Biochemist: The target is a cystatin domain-containing protein from Protostomia: MSAIGGTGAMKEATDEIQMICKSVKDAVESKLNKTFSEFQATSFKSQVVAGVNYFIKVHVGAGEHLHLRVYKPLPGQGELSLHSVQEGKTGADEIMFF

The starting design is a 76-residue minibinder: GLSEEEEKELLRLFRETFGEYGRAYFKQAKKFKRNGRSEEFLKELLEFMKLFADQNDIEFEDLKEYYEKIEEILMR

The predicted pose of the binder on its target:
Amino acid sequence: MSAIGGTGAMKEATDEIQMICKSVKDAVESKLNKTFSEFQATSFKSQVVAGVNYFIKVHVGAGEHLHLRVYKPLPGQGELSLHSVQEGKTGADEIMFF
Amino acid sequence: GLSEEEEKELLRLFRETFGEYGRAYFKQAKKFKRNGRSEEFLKELLEFMKLFADQNDIEFEDLKEYYEKIEEILMR
């Protein structure tokens, strides 16, 4: 662990995080070949790099959760992109960097 | 544009703030300044620095000097 560095603490999802989730929902559904009627961010962690990696816990109904990794690039380098998805999570599963 | 001294200082400030990622921020800062869009870049940079401060459990006030120096260079 660097003297400055570390992972961000887990935080409750904000309106900004909900918007990020909305923007990548189609990509998530395409990747998993599923349609989600519930898709609500509950918590997240962030990691500042050359841009920001967001690791977001998303409730998709019946206690099932996903963990998303979404990349927000630096200004001028494009739009948010879905990096990866972890399925089969519970609300109690801690977000781990992946 | 930026003088050689200003570029050197700008790179130093970004590297002191973001470490190994500093050059990436530096490149985008120069691009935005060259295109007359420094204010747009600075608005986003402020948010990234606030996230960085929170991530590292430091007060943004401790990074504010770096932001202000970067702003001074980019808004010339």

Where do they meet?

Structural biologist: All structures and binding effects here are computed predictions, with no laboratory measurement behind them. The site centers on the target's Q47 to V52, where two strands flank a short nonpolar loop, and its K72 to Q77, mostly loop. The binder faces these with F18 on helix 1; Y21, Y25, Q28 and F32 on helix 2; and F41, E44, F48, L51, F52, D54 and Q55 on helix 3.

Biochemist: The first round swaps a binder residue on helix 3, F48Q. What happens?

Structural biologist: Predicted binding is much weaker. The phenylalanine lies against target G51, V52, K72, L74 and P75, whereas the glutamine version cannot be placed reliably. A flexible polar amide probably suits this largely nonpolar patch poorly.

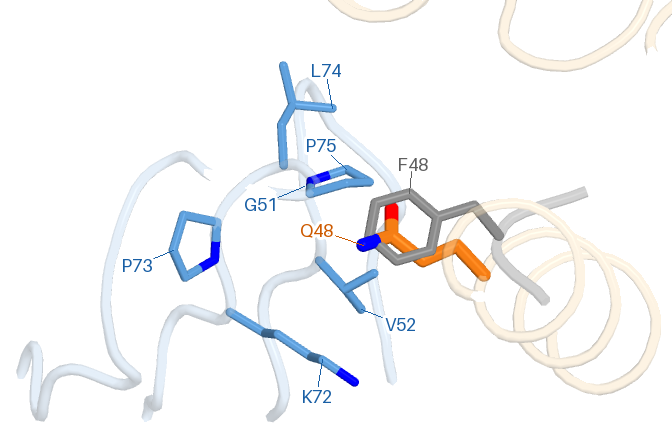
Binder F48Q, old side chain gray and new orange, with target residues including V52, L74 and P75 in blue. In every panel, a dashed line is a polar contact in that particular model; the discussion ignores those that don't recur across predictions.

Biochemist: What about Q28R together with F48T?

Structural biologist: The pair is predicted to be tolerated, without a gain, so the starting design remains the current lead. Arginine keeps glutamine's hydrogen bond to the target's P75 backbone but loses the one to Q77. Threonine trades the ring's contacts for target V48, and binder Y25 gains a hydrogen bond to the target's G51 backbone. These gains and losses may cancel.

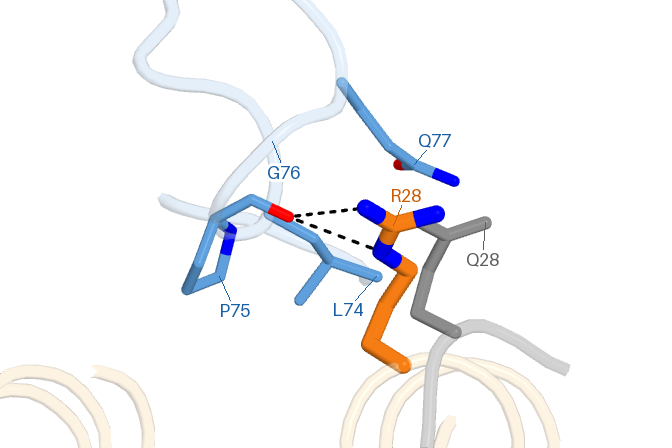
Binder Q28R beside target L74, P75, G76 and Q77.

Biochemist: And reversing a charge on helix 3, with E44K?

Structural biologist: That is predicted to be severely damaging. The glutamate forms a salt bridge with target K72 and touches P75; with lysine, no convincing complex emerges. Repulsion between the positive charges is a likely cause.

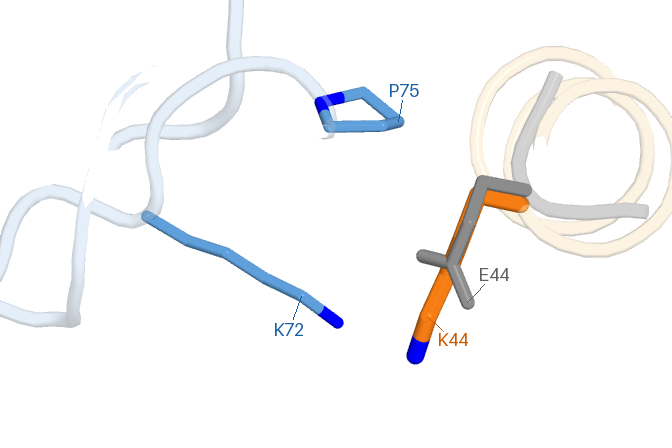
Binder E44K with target K72 and P75.

Biochemist: How does Y21F, on helix 2, fare?

Structural biologist: Predicted binding is essentially unchanged, and the swap is not kept. Either ring rests on target V49 and A50, suggesting that the tyrosine hydroxyl adds little.

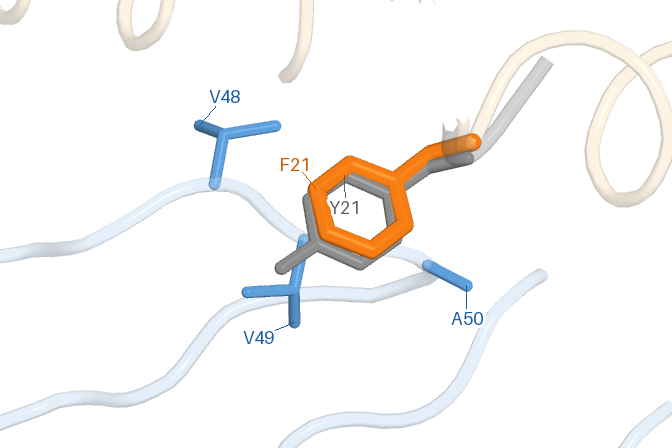
Binder Y21F near target V48, V49 and A50.

Biochemist: What does Q28Y do?

Structural biologist: It is predicted to be neutral, so glutamine stays. Tyrosine lies against target L74 and P75 without glutamine's hydrogen bonds, and the binder shifts. Binder A24 now reaches target A50 and Q77, while binder Y25, F32 and F41 give up some packing. The rearrangement seems to be an even trade.

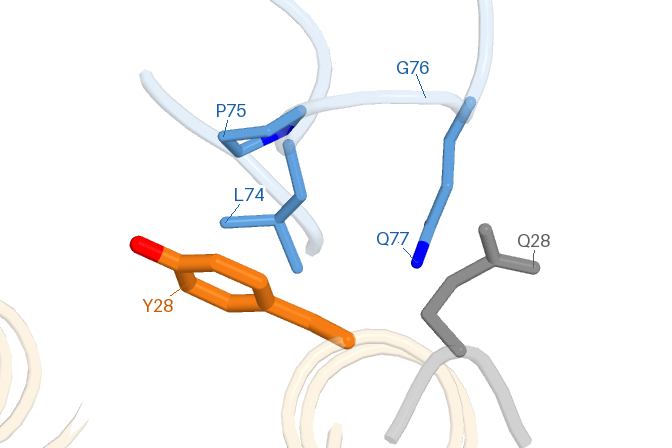
Binder Q28Y alongside target L74 through Q77.

Biochemist: Suppose the ring at binder position 48 grows, with F48W?

Structural biologist: The swap is predicted to diminish binding. Tryptophan meets the same target residues as phenylalanine, so the contacts alone don't explain it. Its extra bulk may fit awkwardly between the target's loops.

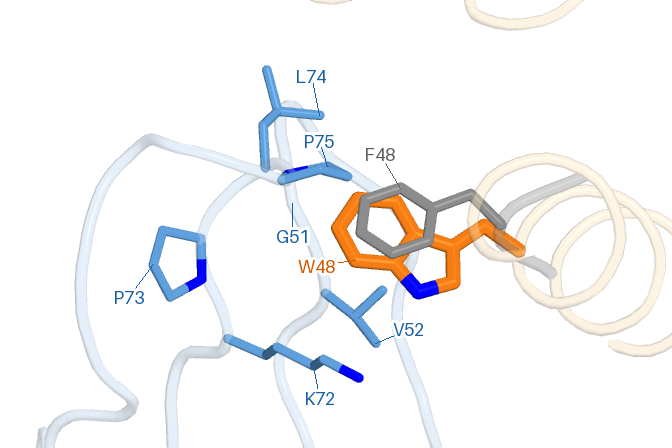
Binder F48W among target G51, V52, K72, L74 and P75.

Biochemist: This round combines Q28L and L51I. What is the result?

Structural biologist: Predicted binding is far weaker, with no dependable bound arrangement. Leucine's side chain cannot make glutamine's hydrogen bonds to target P75 and Q77, and isoleucine branches differently where binder L51 meets target V52. Either swap, or both, could be responsible.

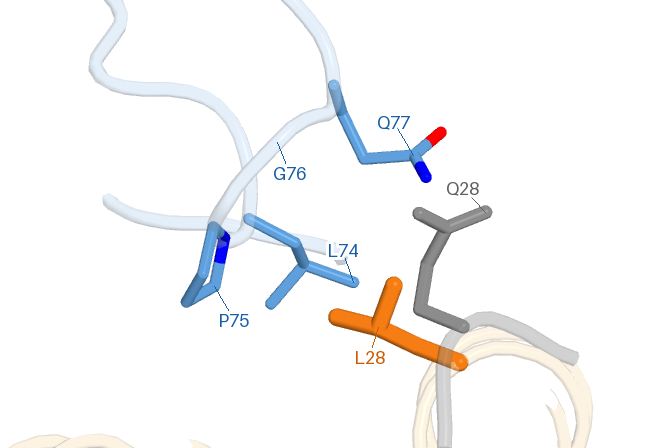
Binder Q28L next to target L74, P75 and Q77.

Biochemist: And Y21F combined with F48W?

Structural biologist: Together they are predicted to be damaging. Binder F21 still covers target V49 and A50, while the tryptophan retains the old contacts and adds target P73. The single swaps point to tryptophan as the cause; touching more residues need not mean fitting better.

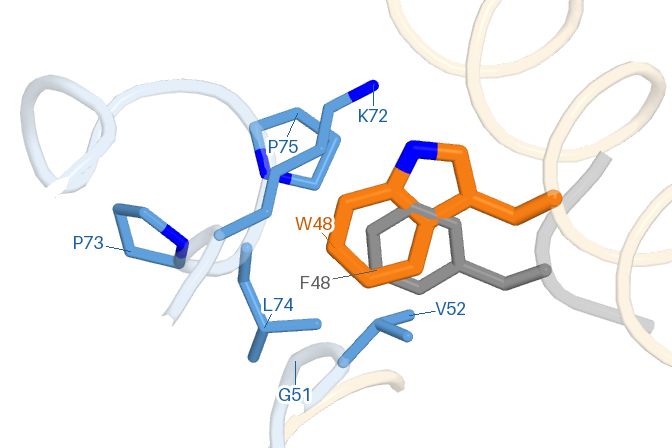
Binder F48W with target V52 and K72 through P75.

Biochemist: What comes of Y21M with F48D?

Structural biologist: Much weaker predicted binding. The rings that meet target V49 and A50 and the patch around L74 are both gone, and the binder's placement becomes uncertain. Burying aspartate's charge there is plausibly costly, though methionine may contribute.

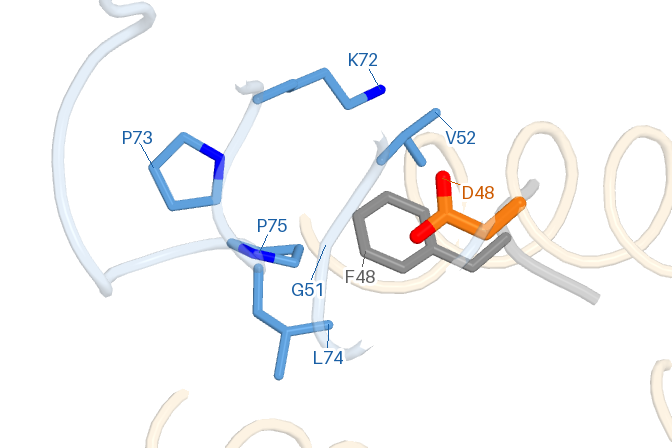
Binder F48D near target G51, V52, K72 and L74.

Biochemist: How about Y21A and K31I, both on helix 2?

Structural biologist: They are predicted to diminish binding. Alanine only grazes target V49 and A50, where tyrosine sits snugly. The lysine just brushes target G76, and isoleucine finds no lasting contact. Losing the ring seems the likelier cause, but this round cannot separate them.

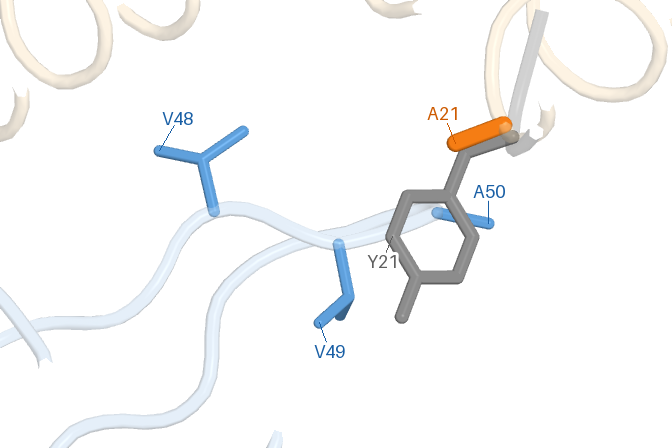
Binder Y21A beside target V48, V49 and A50.

Biochemist: What if the swap is F48R?

Structural biologist: It is predicted to be highly damaging. Phenylalanine's packing between the target's loops gives way to no trustworthy complex. Arginine presumably pays for bringing a long, charged side chain onto a nonpolar surface near target K72.

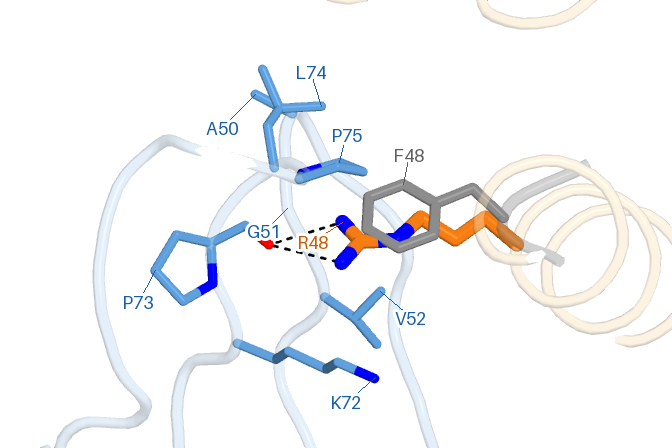
Binder F48R among target A50, V52, K72 and L74.

Biochemist: And Q55E, toward the end of helix 3?

Structural biologist: Predicted binding is stronger, and this becomes the current lead. Like glutamine, glutamate sits against target Q47 and V48 and hydrogen bonds to the V48 backbone. It adds charge with little change in shape, but the unchanged contacts leave the gain unexplained.

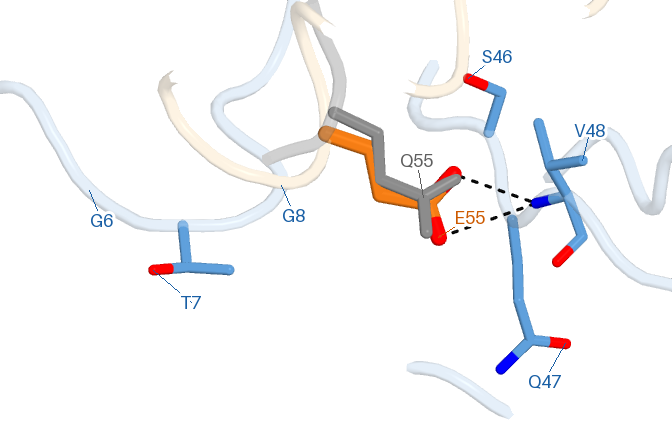
Binder Q55E with target T7, S46, Q47 and V48.

Biochemist: With Q55E carried forward, what does Y21A do alone?

Structural biologist: Predicted binding is weaker. Alanine still reaches target A50 but loses tyrosine's contact with V49. A methyl group appears too small to cover this loop as a ring does.

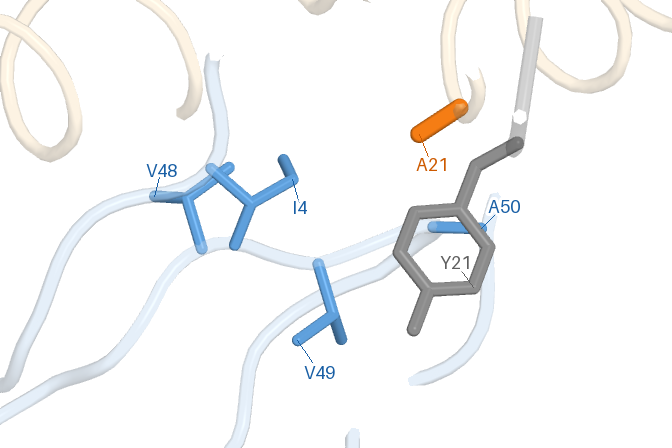
Binder Y21A near target I4, V49 and A50.

Biochemist: What about E20K, in a binder loop, with F52V on helix 3?

Structural biologist: The pair is predicted to boost binding, and both join the current lead. Neither residue at binder position 20 holds a contact with the target, and valine touches target V48 as phenylalanine does. Elsewhere, binder Q28 gains a hydrogen bond to target Q77, binder L51 reaches target V48, and binder F48 leaves target K72. The smaller valine may let the helix settle differently, but neither swap can take sole credit.

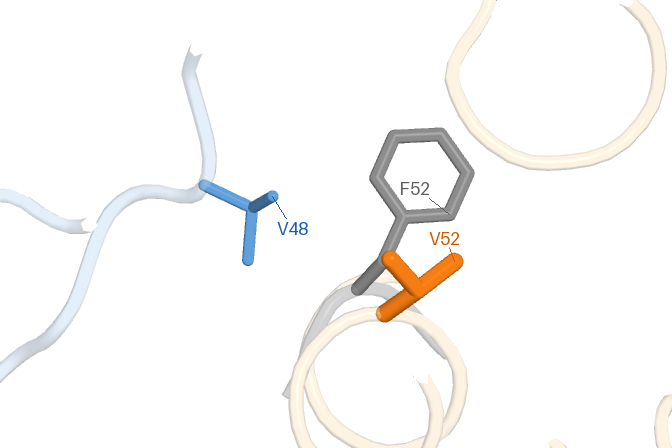
Binder F52V beside target V48.

Biochemist: From there, how do Y21M and E44M fare?

Structural biologist: They are predicted to diminish binding sharply, leaving no credible docked structure. The ring against target V49 and A50 and the charge paired with target K72 disappear together. Flexible, neutral methionine probably replaces them poorly, though each swap's share is unknown.

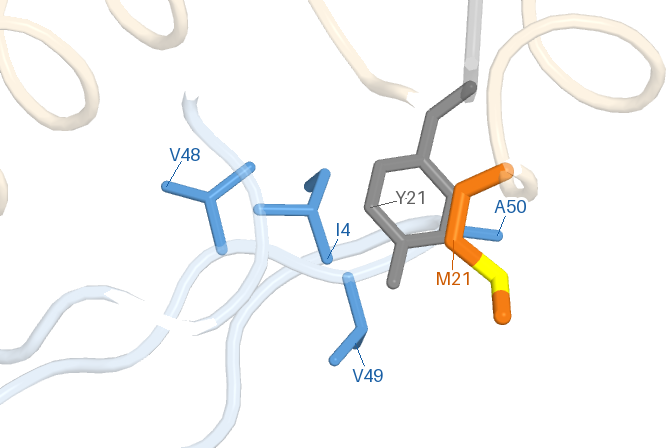
Binder Y21M with target I4, V48, V49 and A50.

Biochemist: And Y21A on this current lead?

Structural biologist: Here predicted binding is far weaker. Alanine still touches target V49 and A50, so the contacts don't account for the size of the drop. Perhaps the tyrosine's broad surface matters more once binder F52 is gone.

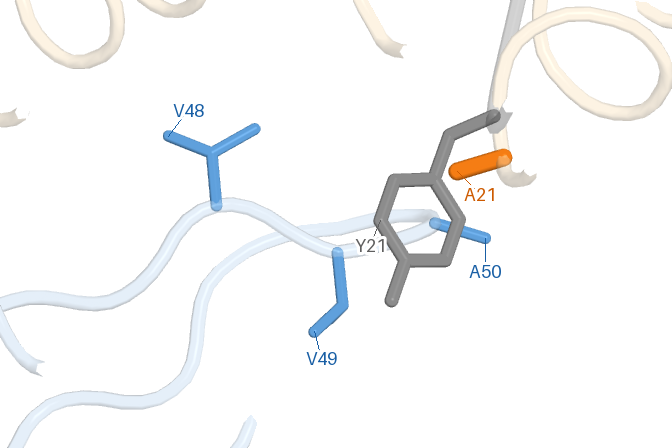
Binder Y21A alongside target V48 through A50.

Biochemist: What is the effect of E44L?

Structural biologist: It is predicted to be damaging. Leucine keeps the contact with target P75 but cannot form the salt bridge to K72. Binder F18 picks up target I4, apparently too little to compensate.

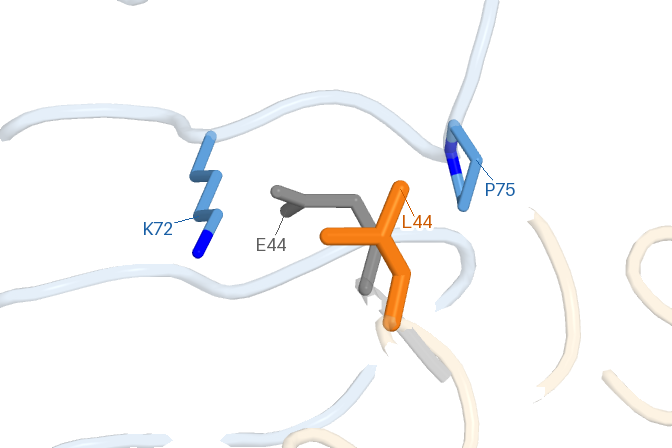
Binder E44L next to target K72 and P75.

Biochemist: How does R34E, on helix 2, do with F48T?

Structural biologist: The combination is predicted to be advantageous, and both swaps are kept. Binder position 34 has no persistent target partner before or after. Threonine gives up target G51, V52, L74 and P75 for target V48, which its compact, methyl-bearing side chain may suit. F48T never appears alone, so the gain could also involve the charge reversal or the swaps already in place.

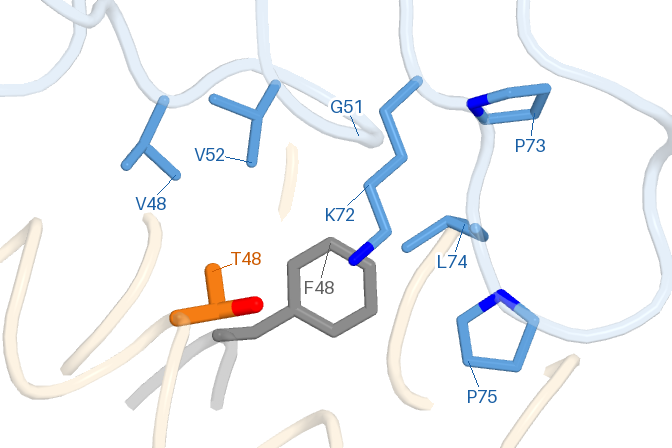
Binder F48T among target V48, G51, V52, L74 and P75.

Biochemist: Which design comes out best overall?

Structural biologist: The one carrying E20K, R34E, F48T, F52V and Q55E: GLSEEEEKELLRLFRETFGKYGRAYFKQAKKFKENGRSEEFLKELLETMKLVADENDIEFEDLKEYYEKIEEILMR

Its predicted binding is much stronger than the starting design's, and its interface is modelled with confidence. It also engages the target's N-terminal stretch: binder Y21, E55 and N56 touch target I4, A3 or T7, with Y21 on I4, E55 on T7 and N56 on A3, while binder I58 and L63 meet target M1.

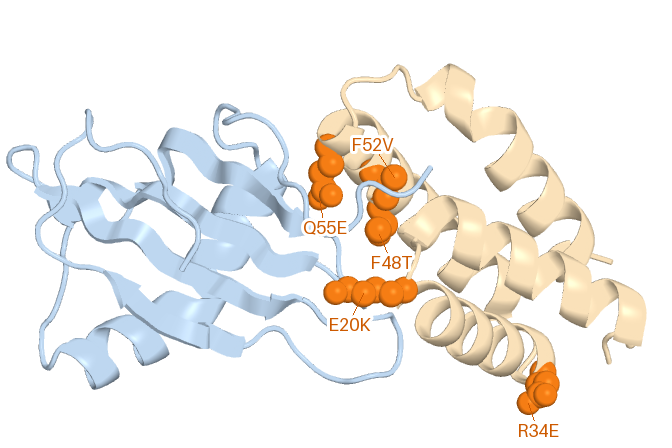
The final complex, target pale blue and binder pale orange, with side chains that differ from the start as orange spheres.

Biochemist: So what does this target want from a binder?

Structural biologist: The predictions favor nonpolar cover for target V48, V49 and A50, bordered by polar partners. On the binder, that means an aromatic ring at 21, glutamate at 44 facing target K72, and glutamate at 55 by the target's V48 backbone. Binder position 48 accepts phenylalanine or, in the pairs tried, compact threonine, and 52 can shrink to valine alongside E20K. Position 28 is more adaptable, taking glutamine, tyrosine or, with F48T, arginine.

Binder Y25 hydrogen bonds to the backbone of the target's nonpolar loop, binder F32 and F41 cover target P75, and binder D54 pairs with target K11, although no swap tests these. The predictions argue against alanine at binder position 21, losing the negative charge at 44, and placing glutamine, a charged residue or bulky tryptophan at 48.